# Nanobody variants against a YkuS family protein

The target was a YkuS family protein from Proteinivoraceae, or possibly one domain of it.

Target sequence: MRNIVAVEDGLTDVKQALENAGFKTVNLSQNVTNPVAVVVTGMDENFLGMQTVTNEVPVIDCRALTAEQVVEEVQRRIVH

Starting nanobody, numbered sequentially rather than by an antibody scheme: EVQLVESGGGLVQAGGSLRLSCVASGIDISDDRLAWYRQPPGNERDWVATIYKENAFYADSVKGRFTVSRDNAKNTLYLQMNSLEPEDTATYYCWDLDYNIWGQGTLVTVSS

Structure prediction before any mutation:
């Protein structure tokens, strides 16, 4: 099941765009095992404590991106 | 046995066109997320395009020039590449994201 993207709450346009690309979305607050990507609205120092996932799962900061650009970045990053 | 096989690559002059095919066997790709990636010489694989149902997505570098499509009756994914540039030179791979299966690649060389 390599199609779940964990998304920060309230990013409705991002969730819809990801679902149009065939991803399933869950809120970041949920207990998600092995998402293919994580989408957030900031990568500040408090987030760095959560970045143990980033070595295996891409984390995308969407603050300067449209919902479509987020989908493109997820596509670019999931190839590892 | 499940496999994806790309074809249609070759040498083409800048400004030219090619159509790549990716034929799937051993699986039905009708509802899968399917993508084209490319690996330029000496570089990592880079995303080109993704298709899911009726929705297609493209990297900025290829928008307006490349078109991804699929023919479910033939179990085949296509990439139509127009207005090719030397920077499009790469080995092109198809990927079924749901099965996590890659093809072996087809080389596209665009000469100036």
């Amino acid at each position: 099941m390599r199609n779940i993207v964990a998304v920060e709450d309230g990013l409705t346009d991002v969730k819809q765009a990801l679902e149009n690309a065939g991803f399933k979305t869950v809120n970041l607050s949920q207990n998600v095992t092995n998402p293919v990507a994580v989408v957030v609205t900031g990568m500040d120092e408090n987030f760095l404590g959560m970045q143990t996932v980033t070595n295996e799962v891409p984390v995308i900061d969407c603050r300067a991106l449209t919902a479509e650009q987020v989908v493109e970045e997820v596509q670019r990053r999931i190839v590892h | 046995e499940v496999q994806l096989v790309e074809s249609g690559g070759g040498l083409v002059q800048a400004g030219g066109s090619l159509r790549l095919s990716c034929v799937a066997s051993g699986i039905d790709i009708s509802d899968d997320r399917l993508a084209w990636y490319r690996q330029p010489p000496g570089n990592e694989r880079d995303w080109v395009a993704t298709i899911y149902k009726e929705n297609a997505f493209y990297a900025d570098s290829v928008k307006g020039r490349f078109t991804v499509s699929r023919d479910n009756a033939k179990n085949t994914l296509y990439l139509q590449m127009n207005s090719l540039e030397p920077e499009d030179t790469a080995t092109y791979y198809c990927w079924d994201l749901d099965y996590n299966i890659w093809g072996q690649g087809t080389l596209v060389t665009v000469s100036s």

All structures and outcomes described here were computed, not measured.

## The CDR1 and CDR2 surface

If phenylalanine was put in place of Asn55 and valine in place of Tyr58, both in CDR2, the binder was predicted to bind worse than the starting design, which served as the baseline. Asn55 had rested against the target's Asn20 and hydrogen-bonded to its backbone, while Tyr58 only grazed the target's Glu72. A phenylalanine side chain cannot make that bond, but the variant could not be placed reliably, and either edit might have been responsible.

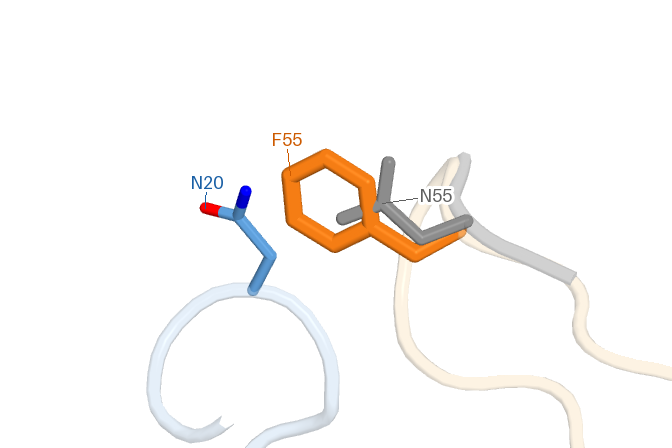
Phenylalanine in place of Asn55, overlaid on the baseline pose near Asn20, with the old side chain gray, the new one orange and target residues blue. These views use one predicted model apiece and draw its polar contacts as dashes; a bond that most other predictions lack is treated as absent in the text.

The variant with tyrosine in place of Arg33 in CDR1 and aspartate in place of Asn100 in CDR3 showed a predicted loss of affinity. Arg33 had hydrogen-bonded to the backbone of the target's Arg2 and lain against its Asn3, Gly22 and Phe23, whereas Asn100 scarcely reached Arg2. A rigid ring may have fitted poorly where arginine could bend, although no dependable pose emerged to show this.

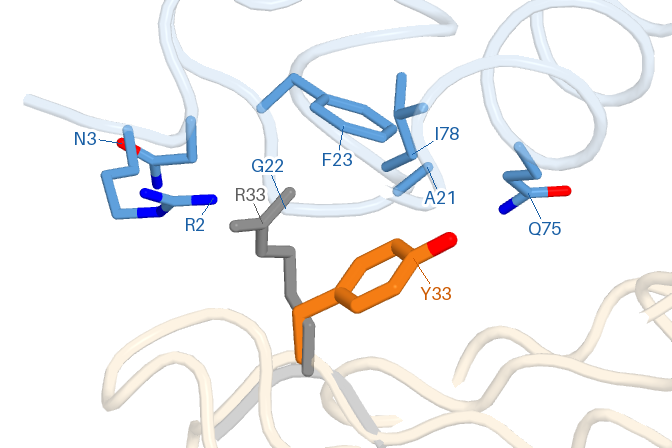
Tyrosine in place of Arg33, among target residues including Arg2, Asn3, Gly22 and Phe23.

Assuming the binder acquired asparagine in place of Arg33 and arginine in place of Phe57, the complex was expected to be less stable. Phe57, in CDR2, had covered the target's Asn20, Ala21 and Val71. The edits shortened one contacting side chain and brought a charge to a partly nonpolar patch, but the resulting pose was too uncertain to separate their effects.

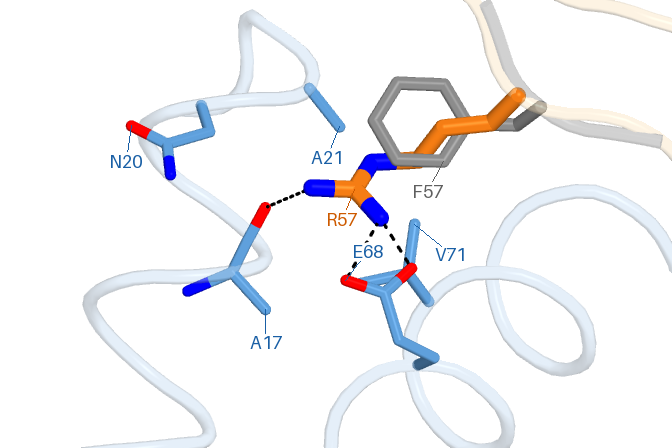
Arginine in place of Phe57, near the target's Asn20, Ala21, Glu68 and Val71.

With leucine in place of Tyr52 in CDR2, predicted binding weakened relative to the baseline. The tyrosine had lain over the target's Ala21 and Gly22, where a helix gives way to a loop. Such small residues leave backbone exposed, which a flat ring probably covered better than branched leucine. The variant's own contacts remained unresolved.

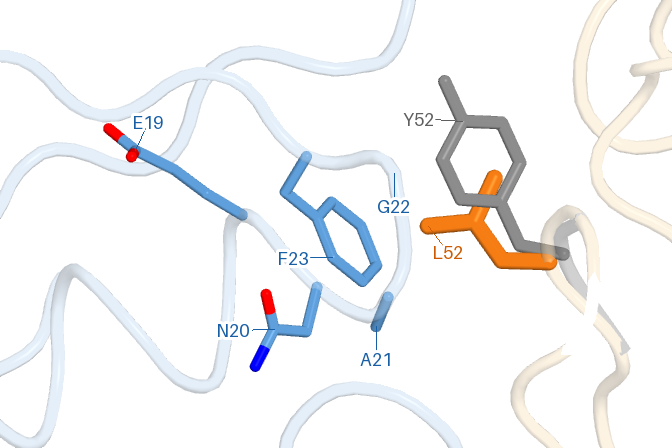
Leucine in place of Tyr52, overlaid on the baseline pose beside the target's Ala21 and Gly22.

If lysine was put in place of Arg33, the binder was predicted to bind worse, with no trustworthy pose. Lysine kept the positive charge but lacked arginine's flat, hydrogen-bonding guanidinium group. Charge alone was evidently not enough beside the target's Arg2 backbone and Gly22.

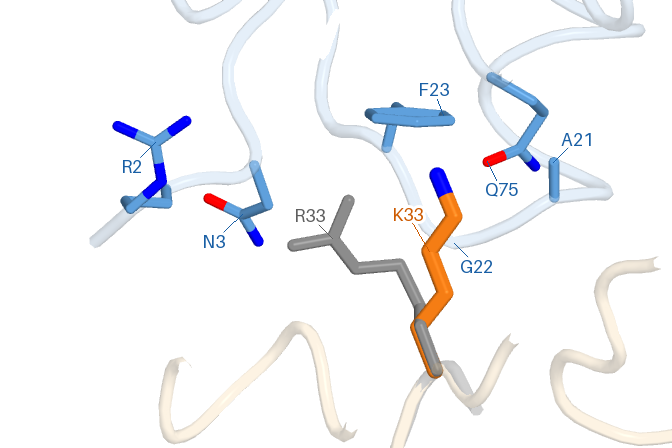
Lysine in place of Arg33, overlaid on the baseline pose near the target's Arg2, Asn3, Gly22 and Phe23.

Glutamine in place of Phe57 brought a predicted loss of affinity. The model could not settle on a binding arrangement, but a flexible amide would plausibly cover the target's Ala21 and Val71 less well than a ring.

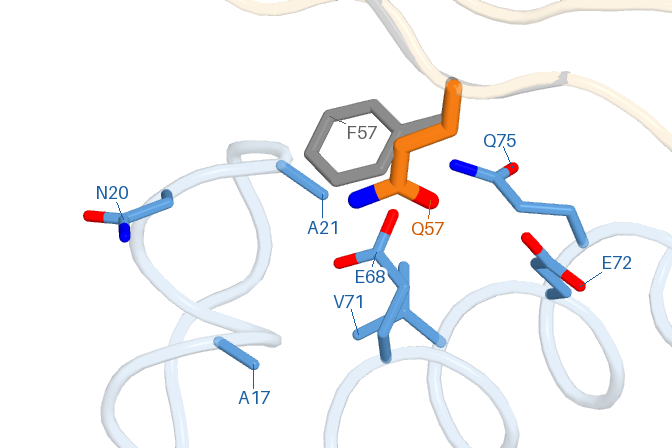
Glutamine in place of Phe57, overlaid on the baseline pose near the target's Asn20, Ala21 and Val71.

With tyrosine in place of Arg33 and phenylalanine in place of Tyr52, the modelled complex was less stable and its geometry uncertain. Position 52 kept a ring for the target's Ala21 and Gly22 and lost only a hydroxyl. Because Arg33 was replaced too, the variant could not show whether that hydroxyl mattered.

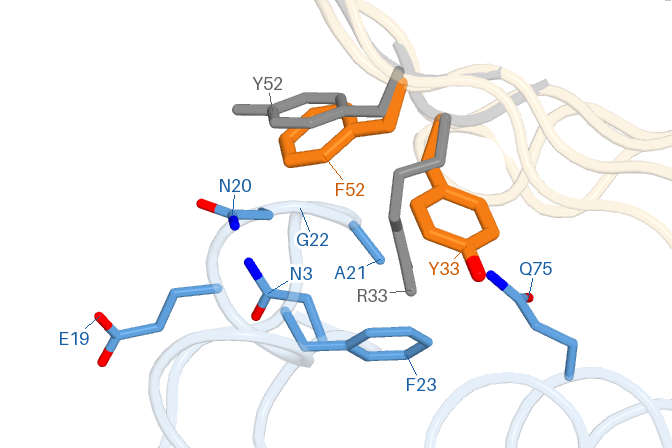
Tyrosine in place of Arg33 and phenylalanine in place of Tyr52, overlaid on the baseline pose around the target's Ala21, Gly22 and Phe23.

## CDR2 positions 50 and 58

Phenylalanine in place of Tyr58 left predicted binding about unchanged relative to the baseline. Tyr58 had only brushed the target's Glu72, so its hydroxyl probably contributed little, though the variant's pose was unreliable. The starting design remained the baseline.

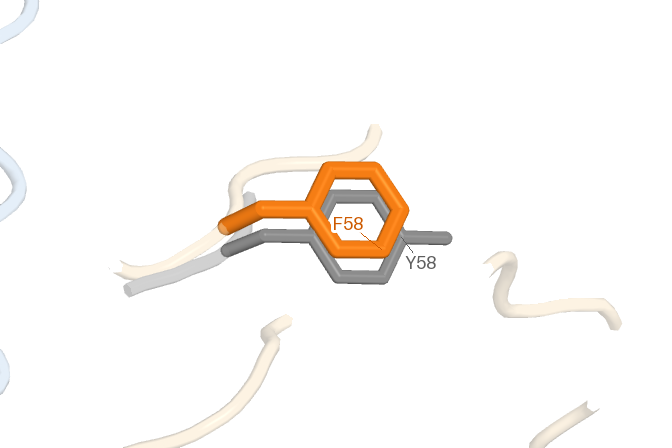
Phenylalanine in place of Tyr58, with no target residue close enough to be drawn.

If serine was put in place of Thr50 and asparagine in place of Tyr58, the binder was predicted to bind better. Serine kept threonine's hydrogen bond to the target's Gln75 but no longer packed against that residue, and Asn58 stayed marginal to the target's Glu72. Elsewhere, Asp98 in CDR3 gained a backbone-to-backbone hydrogen bond with the target's Met1. Smaller side chains may have let the binder settle differently, but neither edit could be credited alone. This variant became the baseline.

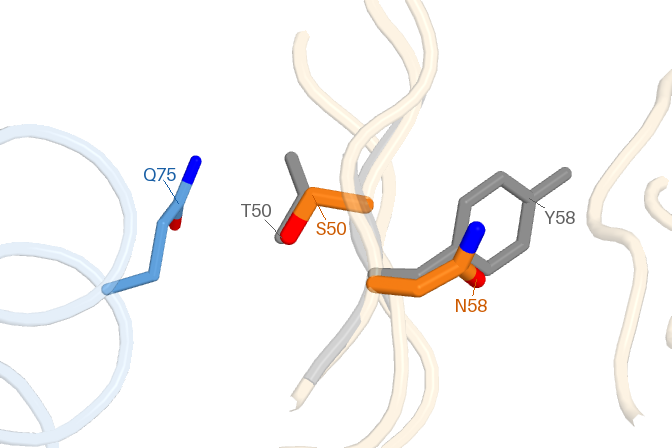
Serine in place of Thr50 and asparagine in place of Tyr58, shown with the target's Gln75.

## CDR1 position 33

The variant with histidine in place of Arg33 showed a predicted gain in affinity. In the baseline, arginine had merely lain against the target's Asn3 and Gly22. Histidine hydrogen-bonded to Asn3 and the Ala21 backbone while contacting Gly22 and Phe23. In CDR3, Leu97 gained contact with the target's Phe23, and Asp98 a hydrogen bond to its Asn3. A compact ring able to donate and accept hydrogen bonds seemed to suit this partly polar site, and the edit was carried forward.

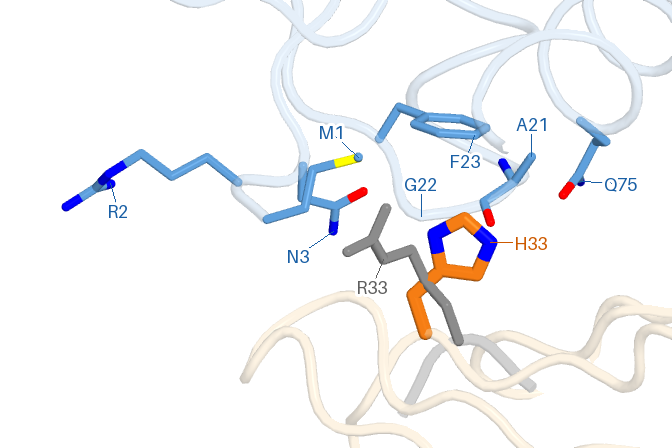
Histidine in place of Arg33, near the target's Asn3, Ala21, Gly22 and Phe23.

Assuming the binder acquired tyrosine in place of His33, the complex was predicted to be far less stable, and no credible pose was found. Tyrosine is longer and lacks the ring nitrogens with which histidine had bonded to the target's Asn3 and Ala21. Size and hydrogen-bond geometry therefore appeared to matter more than aromatic character.

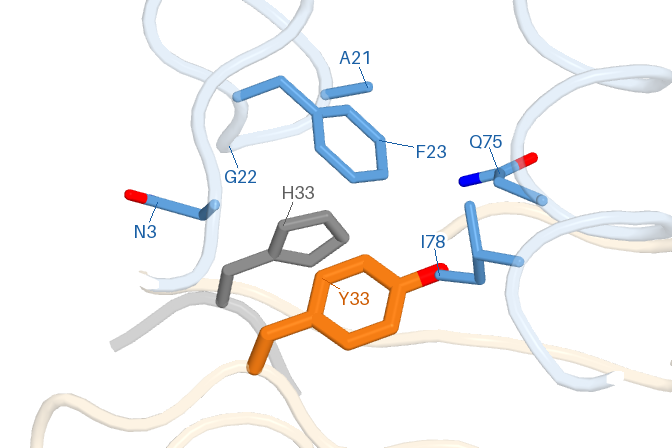
Tyrosine in place of His33, near the target's Asn3, Ala21, Gly22 and Phe23.

## CDR3 and the neighboring loops

With histidine in place of Phe57 and leucine in place of Trp95 in CDR3, predicted binding improved relative to the baseline. Phe57 had by then contacted only the target's Ala21, whereas histidine reached Ala21, Val71 and Glu72 and hydrogen-bonded to Glu68. Leu95 gave up tryptophan's packing against the target's Ile78 and Val79, just skimming the latter.

Elsewhere, the binder's Asn55 gained contact with the target's Asn20, Asp98 with its Met1, and Leu97 a backbone hydrogen bond with its Asn3. His33 lost its bond to Asn3, and framework Glu44 lost its hold on the target's His80. A polar ring plausibly suited the mixed nonpolar and acidic patch opposite position 57, but the edits were not tested separately. Both entered the baseline.

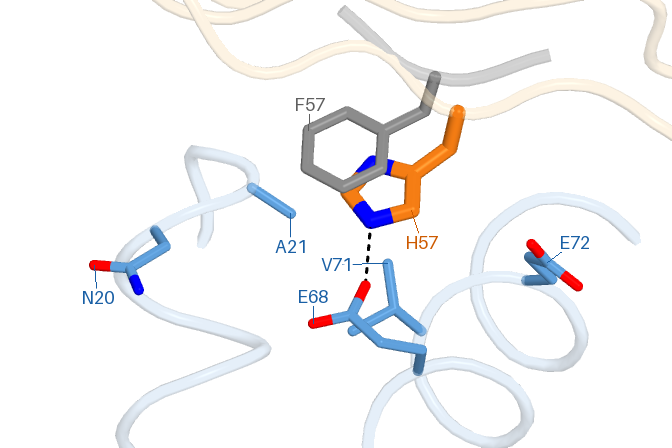
Histidine in place of Phe57, near the target's Ala21, Glu68, Val71 and Glu72.

If isoleucine was put in place of Ser50 and threonine in place of Tyr99, the binder was predicted to bind far worse. Ser50 had hydrogen-bonded to the target's Gln75, while Tyr99 in CDR3 hardly met its Met1. Replacing a small hydroxyl-bearing side chain with a bulky hydrocarbon was the likelier cause, though the paired edits and an unresolved pose left this open.

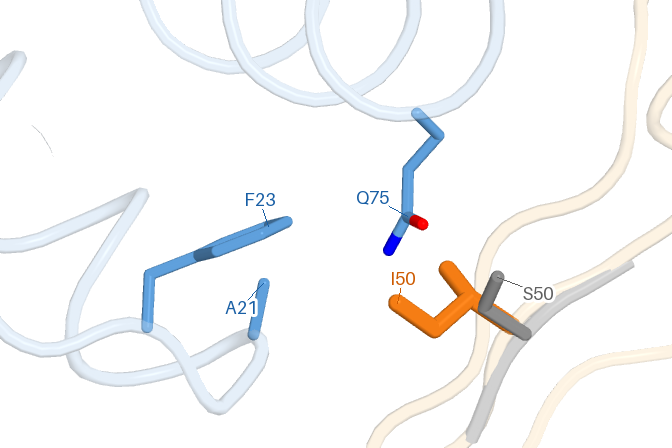
Isoleucine in place of Ser50, overlaid on the baseline pose near the target's Ala21, Phe23 and Gln75.

The variant with asparagine in place of Tyr52 suffered a large predicted loss of affinity and could not be positioned with confidence. Like leucine, the small amide probably could not replace the ring's broad contact with the target's Ala21 and Gly22.

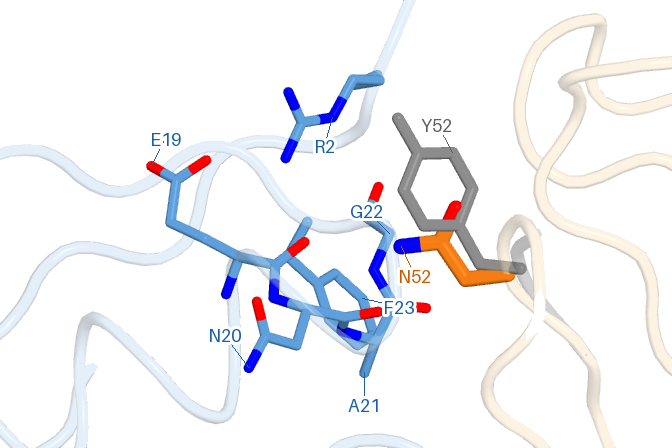
Asparagine in place of Tyr52, overlaid on the baseline pose beside the target's Ala21 and Gly22.

Assuming tryptophan in place of His33 and glycine in place of His57, the complex was expected to be far less stable. In this baseline, His33 hydrogen-bonded to the target's Gln75 and Ala21 backbone, while His57 bonded to its Glu68. Tryptophan may have crowded the first site, and glycine left no side chain for the second. No reliable pose distinguished these explanations.

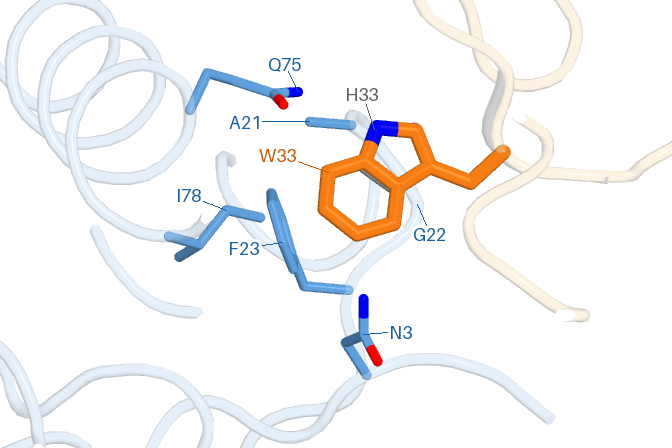
Tryptophan in place of His33, overlaid on the baseline pose near the target's Ala21, Gly22, Phe23 and Gln75.

Proline in place of Tyr52 greatly weakened predicted binding relative to the baseline and left the pose in doubt. It removed the aromatic cover over the target's Ala21 and Gly22, and may also have distorted the CDR2 backbone.

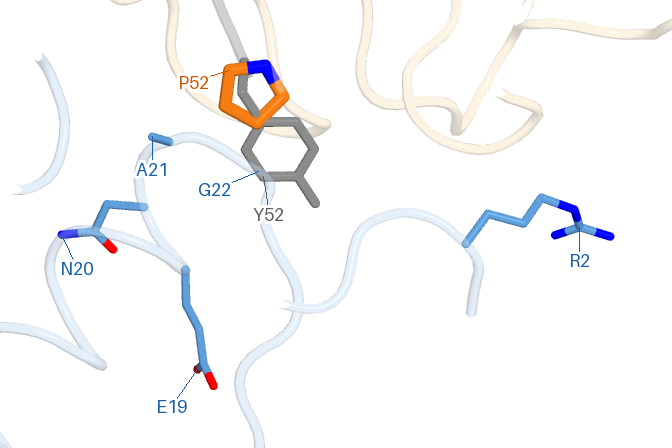
Proline in place of Tyr52, beside the target's Ala21 and Gly22.

If threonine was put in place of Ser50 and phenylalanine in place of Leu97, the binder was predicted to bind far worse. Threonine kept the hydrogen bond to the target's Gln75 and added packing there. Phe97 reached the target's Ile78 but lost leucine's backbone bond to its Asn3, to which the binder's Asp98 now bonded. Also lost were His33's bond to the target's Gln75, His57's contact with its Glu72 and Asp98's packing against its Met1. Extra bulk at either position may have shifted the wider interface.

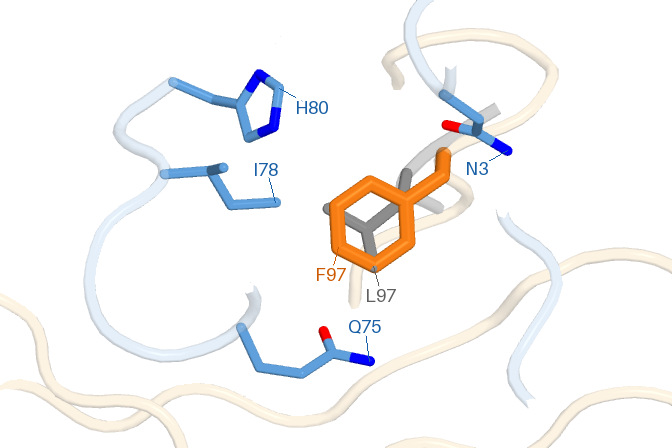
Phenylalanine in place of Leu97, near the target's Asn3, Gln75, Ile78 and His80.

Arginine in place of Asn55 produced a large predicted loss of affinity. It kept both the packing and the backbone hydrogen bond at the target's Asn20, so local contacts did not explain the result. Farther away, the binder's Leu97 and Asp98 lost their backbone bonds to the target's Asn3 and Met1, and His57 lost contact with its Glu72. New contacts from Asp98 to the target's Asn3 and from Asn100 to its Arg2 apparently did not compensate.

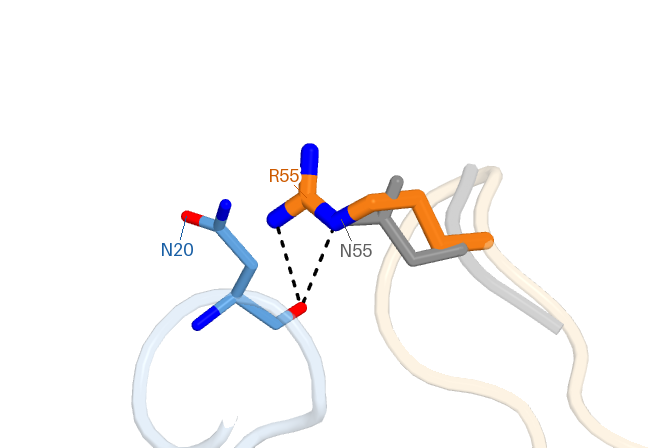
Arginine in place of Asn55, beside the target's Asn20.

## The interface as a whole

The best design carried His33, Ser50, His57, Asn58 and Leu95. It was predicted to bind far better than the starting nanobody, with a confidently modelled interface.

Final sequence: EVQLVESGGGLVQAGGSLRLSCVASGIDISDDHLAWYRQPPGNERDWVASIYKENAHNADSVKGRFTVSRDNAKNTLYLQMNSLEPEDTATYYCLDLDYNIWGQGTLVTVSS

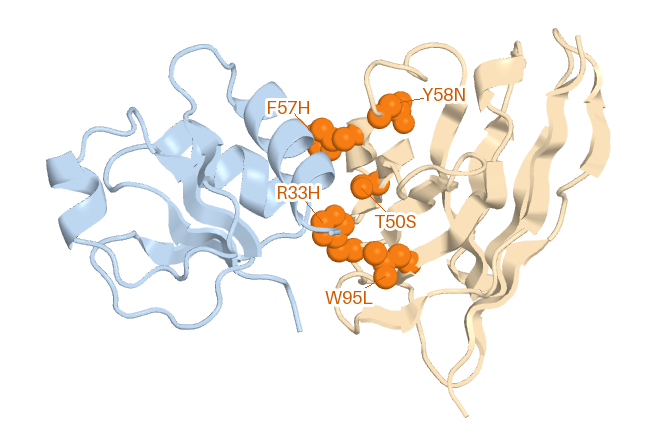
The final complex, with the target pale blue, the binder pale orange and side chains that differ from the start as orange spheres.

Against the target's stretch from Asn20 to Phe23, the predictions favored a compact polar ring at binder position 33, a broad flat ring at 52 and a short amide at 55: histidine, tyrosine and asparagine. Along the target's helix bearing Glu68, Val71, Glu72 and Gln75, they favored histidine at 57, which both packed and hydrogen-bonded, and a small hydroxyl-bearing serine at 50. Each of those last two arrived with another edit, so the evidence was less direct.

The binder's Leu97 and Asp98 held the target's N-terminus through backbone hydrogen bonds. Framework residues, never varied, completed the interface: Tyr37 bonded to the target's Gln75 backbone and joined Trp102 against its Val79, Trp47 lay along its Glu72, Gln75 and Arg76, and Lys63 formed a salt bridge with Glu72 despite the nearby like charge of the binder's Asp60.

The predictions argued against lysine or larger rings at 33, nonaromatic residues at 52, arginine at 55 and glutamine at 57, and more tentatively against added bulk at 50 or 97. They favored side chains that fitted their own site while preserving the hydrogen bonds across the rest of the interface.